# Reading a nanobody interface on a DUF4065 protein

The target is a bacterial protein containing a DUF4065 domain, and the sequence here may cover just one domain of it. Its binding site combines helices with neighbouring loops and strands.

Target sequence: MFTFNIDKLIHSVIFFVNQTAPDRLGKVKLMKLLYYSDFWHMRDYGRPIIGDTYCKLENGPVPFFTLNLISEAETCVNDQPDEEDLADTNTYVQKLKEAIGISLENYYGKKKLKFNPRIEFDSKIFSKSDLTIMKKVADEFYHDNGKEISEKTHKERGWELSELFGSIDYRYALDPDSIDYFNYWEKTLESFRTLLISSKTKESFA

The binder is a nanobody of 114 residues, with binding loops CDR1, CDR2 and CDR3. Both chains are numbered sequentially, with no antibody numbering scheme.

Starting binder: QVQLVESGGGLVQVGGSLRLSCVVSGSDFMMYTVGWYRQAPGKRREMVADILVFGRTKYAGSVKGRFTISRDNAKKTSYLQMNNVKPEDTGVYYCRLRDDDQYWGQGTQVTVSS

Computed backbone of the complex, before any changes:
Amino acid sequence: MFTFNIDKLIHSVIFFVNQTAPDRLGKVKLMKLLYYSDFWHMRDYGRPIIGDTYCKLENGPVPFFTLNLISEAETCVNDQPDEEDLADTNTYVQKLKEAIGISLENYYGKKKLKFNPRIEFDSKIFSKSDLTIMKKVADEFYHDNGKEISEKTHKERGWELSELFGSIDYRYALDPDSIDYFNYWEKTLESFRTLLISSKTKESFA
Amino acid sequence: QVQLVESGGGLVQVGGSLRLSCVVSGSDFMMYTVGWYRQAPGKRREMVADILVFGRTKYAGSVKGRFTISRDNAKKTSYLQMNNVKPEDTGVYYCRLRDDDQYWGQGTQVTVSS
């Protein structure tokens, strides 16, 4: 449906690192900020920003490709990889690591994952509407920790209506009237398919 | 709040098999890379196997072809199937999750007897 944009992902992370309350940005909060960015932009402008695929988990929606990329990058940082592991690294993982340092840092006696930009935010890759939505998301959730923002996502229509461990359809971000239009078109197409099948059956008997 | 409990360790003969389990509570298990590590007496803790969020696996060279990591997201459990065990596989086996607060289990002892 939509194409994942690695450059927009990278610079969205850099944006949110610079635009959330100090010590509030970890892996969980980042996942939810990306969700709100893509779904609020879909709601307001009819397309996502990054275009990730979102999965329903117990504690809210998570971006499928971003989660996998961060997981790969974390493994490389925390393990002592050999040359074979480095050679098997996805190009997107390499791109992410070159742009954003990922480290485990001590925070009040516990280790916490931290994202450290290695490059400057590049606003030119985003449209004006992308930047507007990203700013709204950052401001809305500035003070939330991962638990607080996760609980807020439980009220999201797409999360509520999706199957656990399934993908969340971007169309759930849209106005219900827009969904009715899509349902009408699909119903019309299904009726057309039925007429084609019936026509072929009559032709066969003729 | 996140808790990891390993089980399935014990005494096993050289060439034998053993299955370790790691049960996780208090988290969204599916969000984690799950790793198994081991530590022999007097040695550093070393990676044995990882299973990433969507199923990609990685193995230490010393266990490739003999060990298999898997996960069951519904049971919030990771398994380490150890086949054709060797004396050098003796050690305490730990599971690990990646999150904002990194957690390790308490470990389960595996002893390979000749």
């Amino acid at each position: 449906m939509f194409t994942f944009n690695i450059d927009k992902l990278i610079h969205s992370v850099i944006f949110f690192v610079n635009q959330t309350a100090p010590d509030r940005l970890g892996k969980v909060k980042l996942m939810k900020l990306l969700y709100y960015s893509d779904f609020w932009h879909m709601r307001d402008y009819g397309r996502p920003i990054i275009g990730d695929t979102y999965c329903k988990l117990e504690n809210g929606p998570v971006p499928f490709f971003t989660l996998n990329l961060i997981s790969e990058a974390e493994t490389c940082v925390n393990d002592q990889p050999d040359e074979e592991d480095l050679a098997d690294t996805n190009t997107y993982v390499q791109k992410l690591k070159e742009a954003i340092g990922i480290s485990l840092e001590n925070y009040y006696g516990k280790k916490k994952l931290k994202f450290n930009p290695r490059i400057e935010f590049d606003s030119k890759i985003f449209s004006k509407s992308d930047l507007t939505i990203m700013k709204k998301v950052a401001d809305e959730f500035y003070h939330d920790n991962g638990k607080e923002i996760s609980e807020k996502t439980h009220k999201e229509r797409g999360w509520e209506l999706s199957e656990l461990f399934g993908s969340i359809d971007y169309r759930y971000a849209l106005d219900p009237d827009s969904i009715d239009y899509f349902n009408y078109w699909e119903k019309t197409l299904e009726s057309f398919r039925t007429l084609l099948i019936s026509s072929k059956t009559k032709e066969s008997f003729a | 709040q996140v808790q990891l409990v390993e089980s399935g360790g014990g005494l096993v003969q050289v060439g034998g098999s053993l299955r370790l389990s790691c049960v996780v509570s208090g988290s969204d298990f599916m969000m984690y890379t799950v790793g198994w590590y081991r530590q022999a007496p007097g040695k550093r803790r070393e990676m044995v196997a990882d299973i990433l969020v969507f199923g990609r696996t990685k193995y230490a060279g010393s266990v490739k072809g003999r060990f298999t990591i898997s996960r069951d997201n519904a049971k919030k459990t990771s398994y380490l199937q150890m086949n054709n065990v060797k004396p050098e596989d003796t050690g305490v086996y730990y599971c690990r999750l990646r999150d904002d607060d990194q957690y390790w289990g308490q470990g389960t002892q595996v002893t390979v007897s000749s």

All structures and binding effects here come from computation rather than measurement, and they may be mistaken. Each mutant is made from, and compared with, the best design so far, called the parent.

## CDR1 and the base of CDR2

Does Y32N, in CDR1, help or harm binding?

Prediction: It helps greatly, and this mutant becomes the parent. The binder's Tyr32 has no steady contact, whereas asparagine hydrogen-bonds to target Lys27. The backbone of binder Arg98 also gains a bond to that lysine, and binder Asp100 pairs backbones with target Leu113, although binder Asp28 loses its bond to the backbone of target Glu58. A small, neutral amide seems to let both loops settle around the lysine.

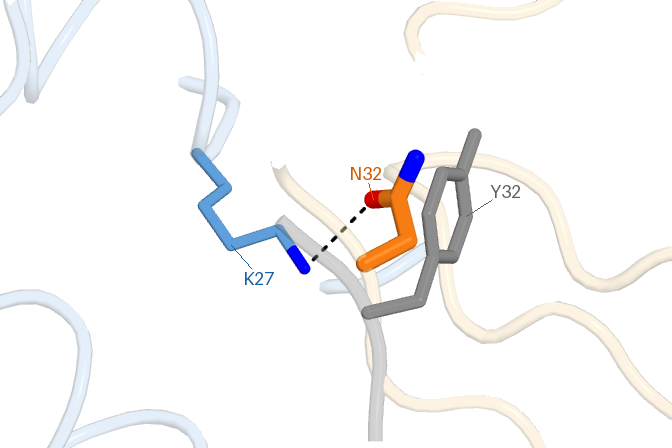
Y32N beside target Lys27, with the old side chain gray, the new one orange and target residues blue. Throughout, dashed lines are the polar contacts of just the one model drawn; the discussion ignores those that don't recur across predictions.

Does D50E, in CDR2, favour or disfavour binding?

Prediction: It disfavours binding, so the parent stays. Binder Asp50 only grazes target Thr75 and Cys76, and glutamate finds no steady partner. The backbone bond between binder Gln102 and target Lys111 also goes. The longer acid may fit less comfortably, but these contacts say little about why.

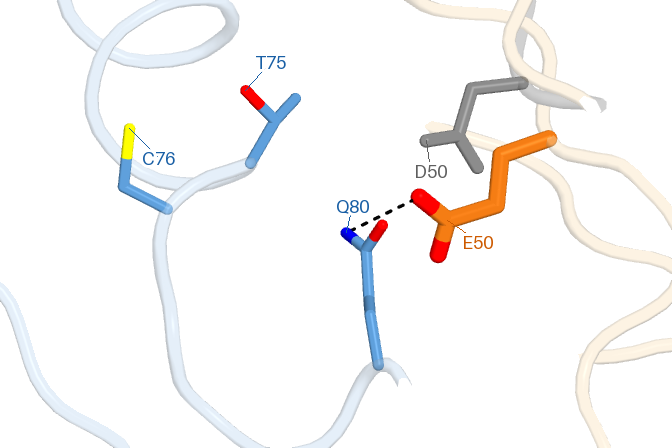
D50E with target Thr75, Cys76 and Gln80.

Is the Y59F mutant, changed in CDR2, a better binder than the parent?

Prediction: No, they are on par, and the parent is kept. Neither ring makes steady contact with the target, so the hydroxyl appears dispensable. Binder Gln102 again loses its backbone bond to target Lys111, which suggests that this loss alone does not explain the D50E result.

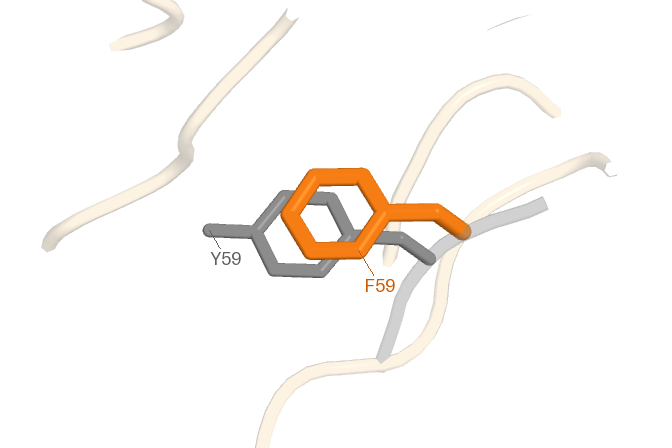
Y59F, with no target residue close enough to be drawn.

## Across the three loops

Do D28E and N32E in CDR1, with D101G in CDR3, help or harm binding?

Prediction: They harm it badly and are dropped. Binder Glu28 contacts target Asn59 just as aspartate does. However, Glu32 lacks the asparagine's bond to target Lys27, and Gly101 gives up a salt bridge to target Lys112. The binder shifts, and its Arg98 backbone also lets go of target Lys27. Disruption around that lysine is a plausible cause, though the three changes cannot be separated.

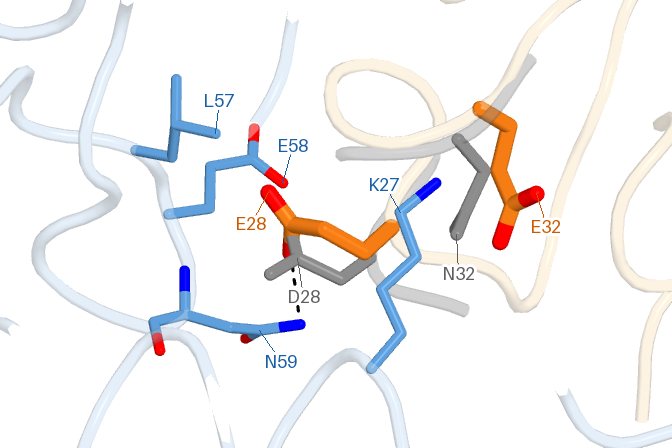
D28E and N32E with target Lys27, Leu57, Glu58 and Asn59.

Is R96N, in CDR3, favourable or unfavourable for binding?

Prediction: It is unfavourable, and the parent stands. Binder Arg96 merely brushes target Leu104, and asparagine has no steady contact. Elsewhere, binder Arg98 loses its hold on target Glu74, while binder Asp50 ends up near the like charge of target Asp79. Removing a positive charge near this acidic surface may be the cost.

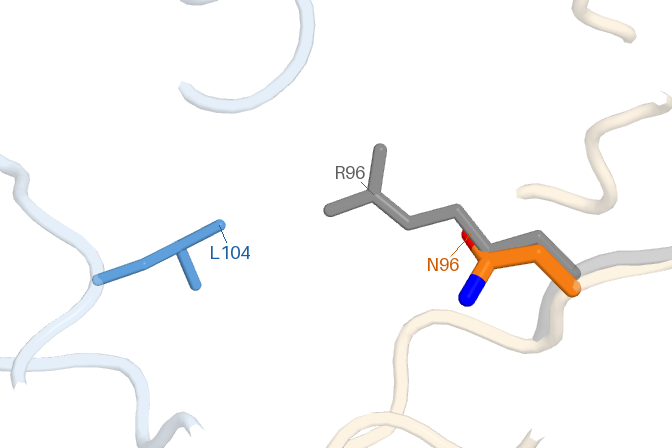
R96N with target Leu104.

Does M30A in CDR1, with L52I and Y59R in CDR2, make a better binder?

Prediction: No, it makes a poorer one, which is set aside. Binder Ala30 keeps the methionine's contact with target Leu57 but not those with Glu58 and Phe165. Binder Leu52 lies against target Ser71, Glu72 and Thr75, while isoleucine, branching nearer the backbone, reaches only the serine. Binder Arg59 makes a faint new contact with target Asp85, but binder Arg56 loses its salt bridge there. No single change can be blamed.

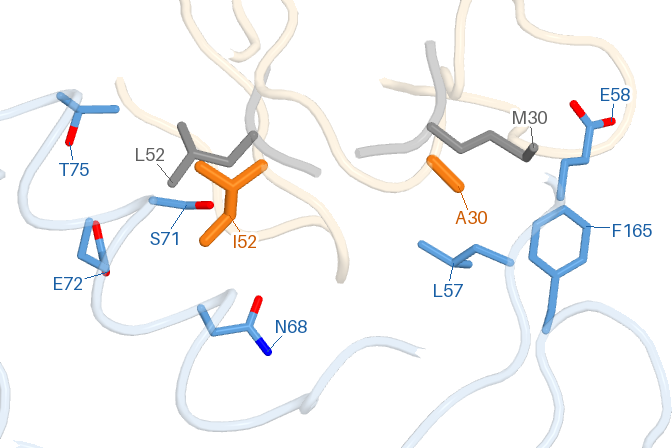
L52I and M30A with target residues including Leu57, Ser71, Glu72, Thr75 and Phe165.

Does M30V, in CDR1, help or harm binding?

Prediction: Neither, really, so the parent remains. Valine still rests against target Leu57 and Phe165, giving up the methionine's contact with Glu58. A shorter nonpolar side chain seems sufficient for this hydrophobic patch.

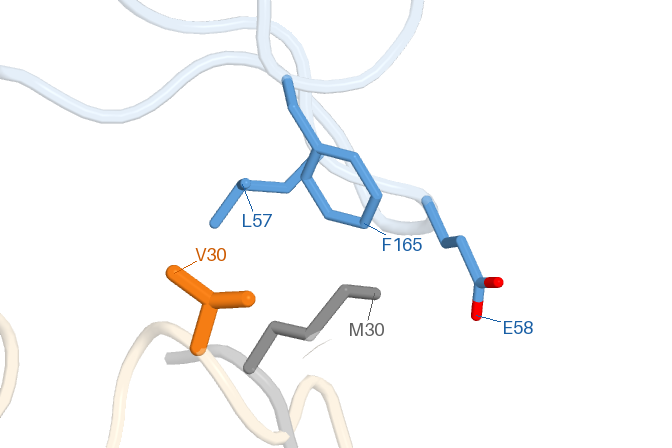
M30V with target Leu57, Glu58 and Phe165.

Do V53T in CDR2, with R98E and Q102D in CDR3, favour or disfavour binding?

Prediction: They strongly disfavour it and are discarded. Binder Thr53 retains the valine's contact with target Leu67. Binder Asp102 keeps the backbone bond to target Lys111 but leaves Leu104. At binder position 98, arginine's bonds to target Lys27 and Glu74 vanish, and glutamate puts a negative charge beside that same Glu74. Repulsion is a likely contributor, although it is not tested alone.

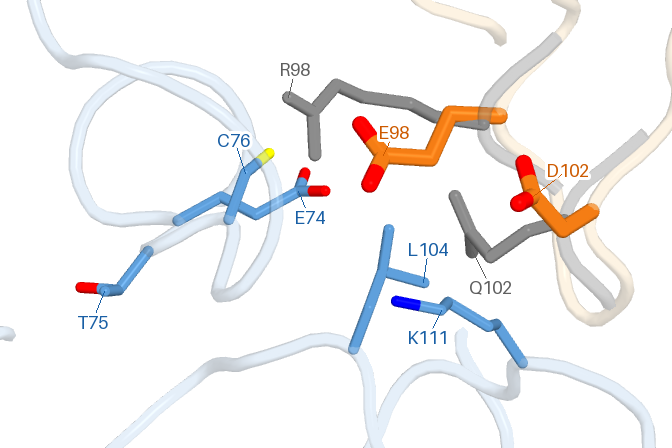
R98E and Q102D with target Glu74, Thr75, Cys76, Leu104 and Lys111.

Is the mutant with D28L and M30A in CDR1 and R98K in CDR3 a better binder than the parent?

Prediction: Yes, it is better, and all three changes carry forward. Binder Leu28 lies against target Asn59 without the aspartate's hydrogen bond, and Ala30 touches only target Leu57. Binder Ser27 now settles against target Glu58 and Asn59. Binder Lys98 keeps the positive charge and the backbone bond to target Lys27, but loses arginine's contacts with Glu74 and Thr75.

Since so many contacts disappear, they do not readily explain the gain. Removing an acid near target Glu58 may contribute. The presence of M30A also shows that its appearance in an earlier, poorer mutant does not rule it out.

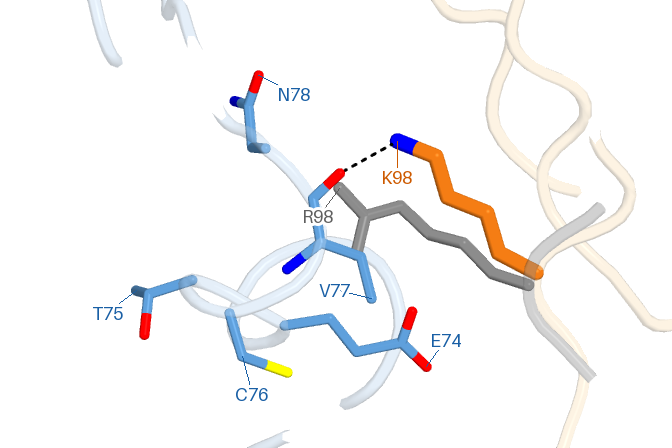
R98K with target Glu74, Thr75, Cys76, Val77 and Asn78.

## The CDR2 tip and its flanking loops

Does F54S, in CDR2, help or harm binding?

Prediction: It helps, giving a new parent. Binder Phe54 lies against target Phe64, Leu67 and Asn68. Serine gives up that packing, and its backbone hydrogen-bonds to target Asn68. A small side chain may let the loop approach the helix in a way that bulk prevents.

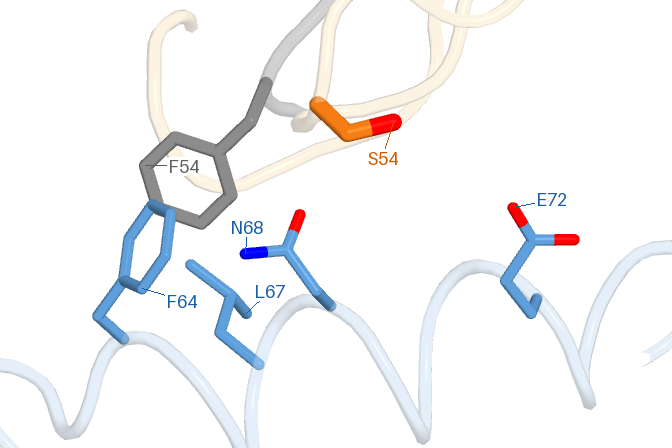
F54S with target Phe64, Leu67, Asn68 and Glu72.

Does R96K, in CDR3, favour or disfavour binding?

Prediction: It does neither and is not adopted. The arginine's glancing contact with target Leu104 disappears, as does a salt bridge from binder Lys64 to target Asp82. Lysine is tolerated where asparagine, in an earlier parent, is not, suggesting that charge matters more here than direct contact.

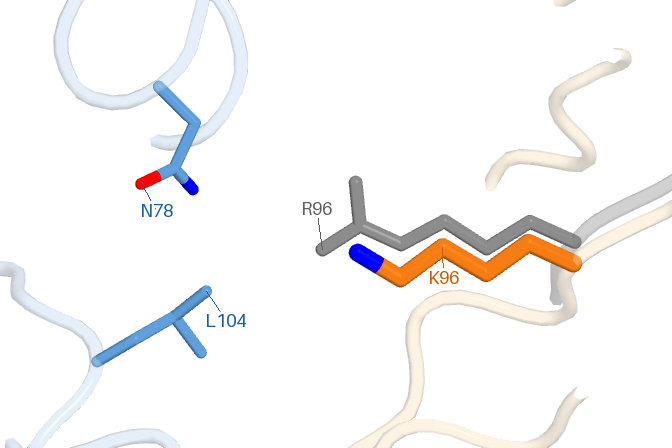
R96K with target Asn78 and Leu104.

Do S27G and A30P in CDR1, with S54L in CDR2, give a better binder?

Prediction: No, they give a far poorer one, and the parent holds. Binder Gly27 loses the serine's contacts with target Glu58 and Asn59, while Pro30 adds target Phe165 to the alanine's contact with Leu57. Binder Leu54 touches target Phe64 and Asn68 but lacks the serine's backbone bond. This fits a preference for a small residue at 54, though glycine and proline could also upset the shape of CDR1.

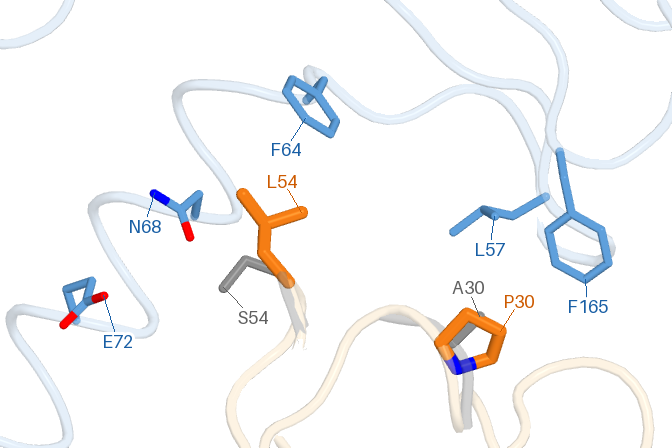
A30P and S54L with target Leu57, Phe64, Asn68, Glu72 and Phe165.

## The CDR3 tip

Does D101W, in CDR3, help or harm binding?

Prediction: It makes little difference, so aspartate stays. Binder Asp101 forms a salt bridge with target Lys112. Tryptophan instead spreads over target Tyr107, Lys110, Lys111 and Lys112. Aromatic rings can lie well against the hydrocarbon stems of lysines, and this may offset the lost charge pair.

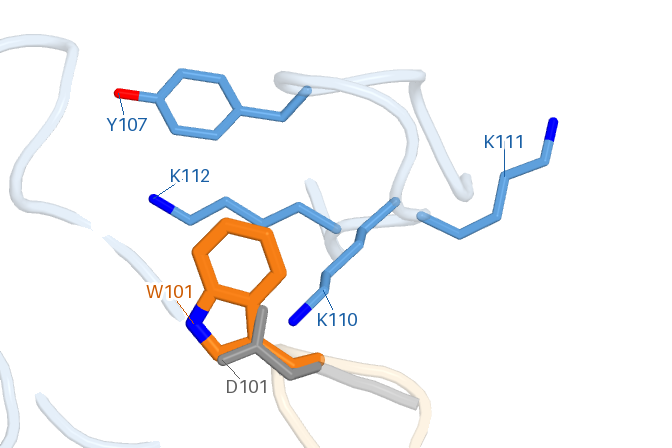
D101W with target Tyr107, Lys110, Lys111 and Lys112.

Is D100L, in CDR3, favourable or unfavourable for binding?

Prediction: It is very unfavourable and is rejected. Binder Asp100 nestles against target Gly26 and Lys27, hydrogen-bonds to the backbones of Lys27 and Val28, and pairs its own backbone with Leu113. The leucine mutant cannot be placed reliably on the target, so its contacts are unknown. Leucine's side chain cannot accept hydrogen bonds, and the aspartate probably serves as an anchor.

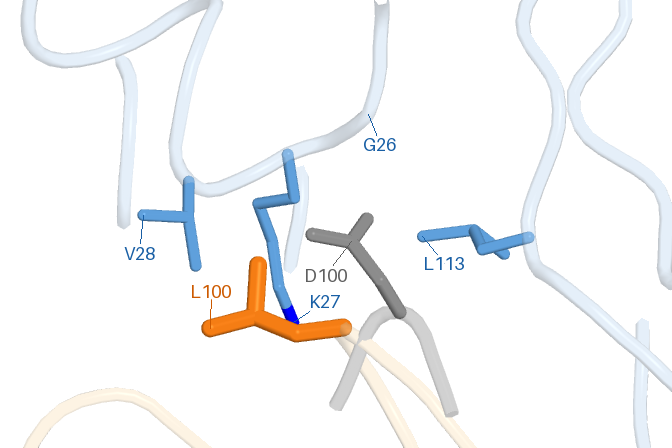
D100L laid onto the parent's pose, with target Gly26, Lys27, Val28 and Leu113.

## CDR1 and the target's nonpolar surface

Is the S27D mutant, changed in CDR1, a better binder than the parent?

Prediction: No, the two are level, and the parent is retained. Serine and aspartate both lie against target Glu58 and Asn59. A nearby like charge is apparently tolerable at this position, perhaps because water screens it.

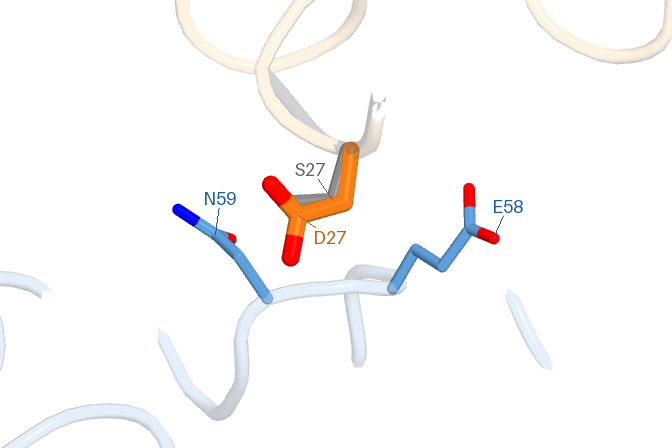
S27D with target Glu58 and Asn59.

Do N32F in CDR1, V53P in CDR2 and D99E in CDR3 help or harm binding?

Prediction: They harm it severely and are not kept. The binder adopts a different pose. Its Phe32 trades the asparagine's bond to target Lys27 for packing with Cys55, Leu57, Phe64 and Phe165. Binder Pro53 leaves the valine's site on target Leu67 and Ser71, only skimming Asn68 and Ser204. Binder Glu99 meets target Leu67, far from the aspartate's faint contacts with Lys27, Val28 and Leu113. The new packing does not appear to compensate, and any of the changes could drive the move.

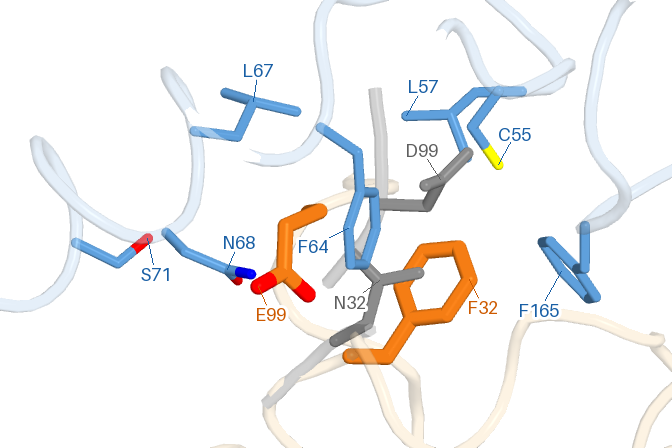
N32F and D99E, with the parent laid onto the new pose, beside target residues including Cys55, Leu57, Phe64, Leu67 and Phe165.

Does M31K, in CDR1, favour or disfavour binding?

Prediction: It strongly disfavours binding, so methionine stays. The binder's Met31 sits against target Val28 and Leu67. Lysine leaves both for target Asn59, which binder Leu28 no longer touches. Burying a charge against nonpolar side chains is costly, which probably explains why lysine turns away.

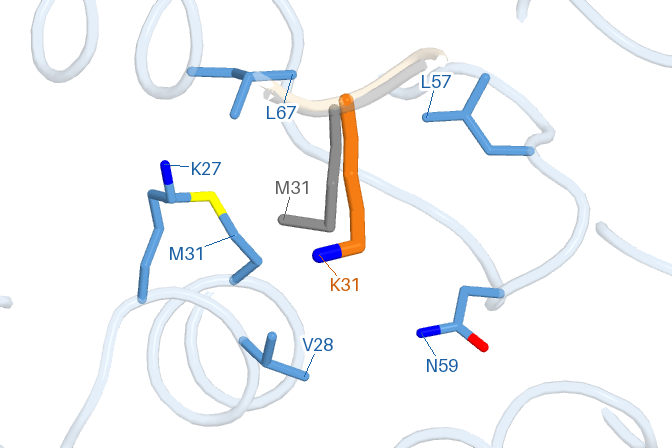
M31K with target Lys27, Val28, Met31, Leu57, Asn59 and Leu67.

Is the mutant with A30M in CDR1, V53P in CDR2 and K98R in CDR3 a better binder than the parent?

Prediction: No, it is much poorer, and the parent is unchanged. Binder Met30 adds target Phe165 to the contact with Leu57. Binder Pro53 still meets target Leu67 and Ser71, and Arg98 keeps the backbone bond to target Lys27. Elsewhere, binder Leu28 leaves target Asn59, and binder Lys58 switches its salt bridge from target Asp85 to Glu72. These contacts scarcely explain so large a drop. The other changes restore starting residues, so the backbone-restricting proline is a suspect, but it is never tested alone.

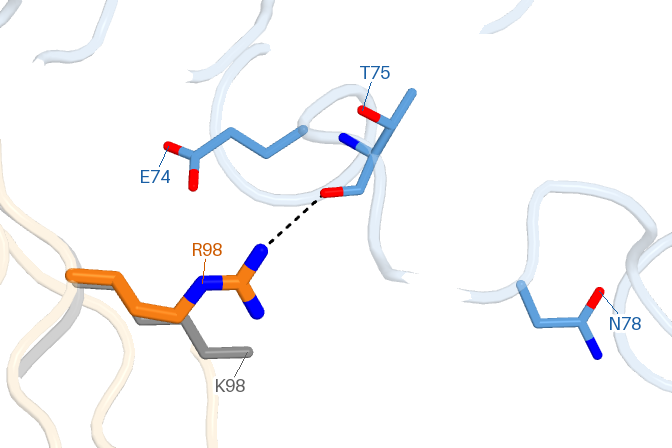
K98R with target Glu74, Thr75 and Asn78.

## What this target wants

The best design overall carries D28L, M30A, Y32N, F54S and R98K. It is predicted to bind far better than the starting nanobody, with a confidently modelled interface.

Final binder: QVQLVESGGGLVQVGGSLRLSCVVSGSLFAMNTVGWYRQAPGKRREMVADILVSGRTKYAGSVKGRFTISRDNAKKTSYLQMNNVKPEDTGVYYCRLKDDDQYWGQGTQVTVSS

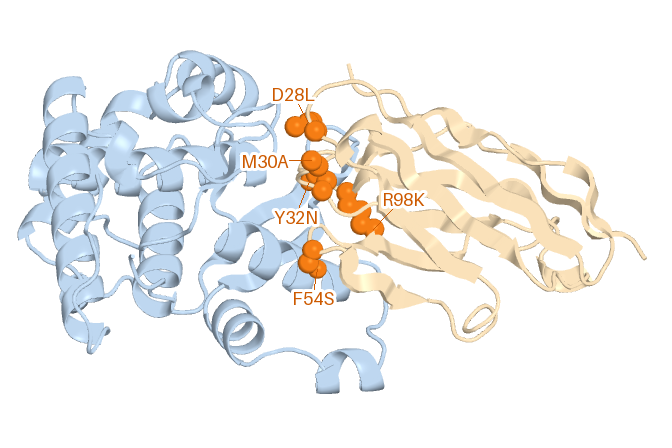
The whole final complex, with the target pale blue, the binder pale orange and side chains that differ from the start as orange spheres.

The predictions favor a polar network around target Lys27, made by binder Asn32, Asp100 and the backbone of Lys98. Beside it, they favor a nonpolar side chain at binder position 31, with methionine covering target Val28 and Leu67. Single changes give the clearest support for Asn32, Asp100, Met31 and a small residue such as serine at 54.

Along the target helix, the best model places binder Val53 against Leu67 and Ser71, Leu52 against Glu72 and Thr75, and Thr33 in a hydrogen bond with Ser71. Positive binder residues meet the target's acids: Arg56 pairs with Glu72 and Asp85, Lys58 with Asp85, Lys64 with Asp82, and Lys76 with Glu58. Positive charge also seems preferred at binder positions 96 and 98, while 27, 30, 59 and 101 tolerate some variation.

The predictions argue against lysine at binder position 31, leucine at 100, glutamate at 50, asparagine at 96, and bulky rings at 32 and 54. Proline at 53 and glutamate at 32 or 98 also look risky, though that evidence comes only from combined changes.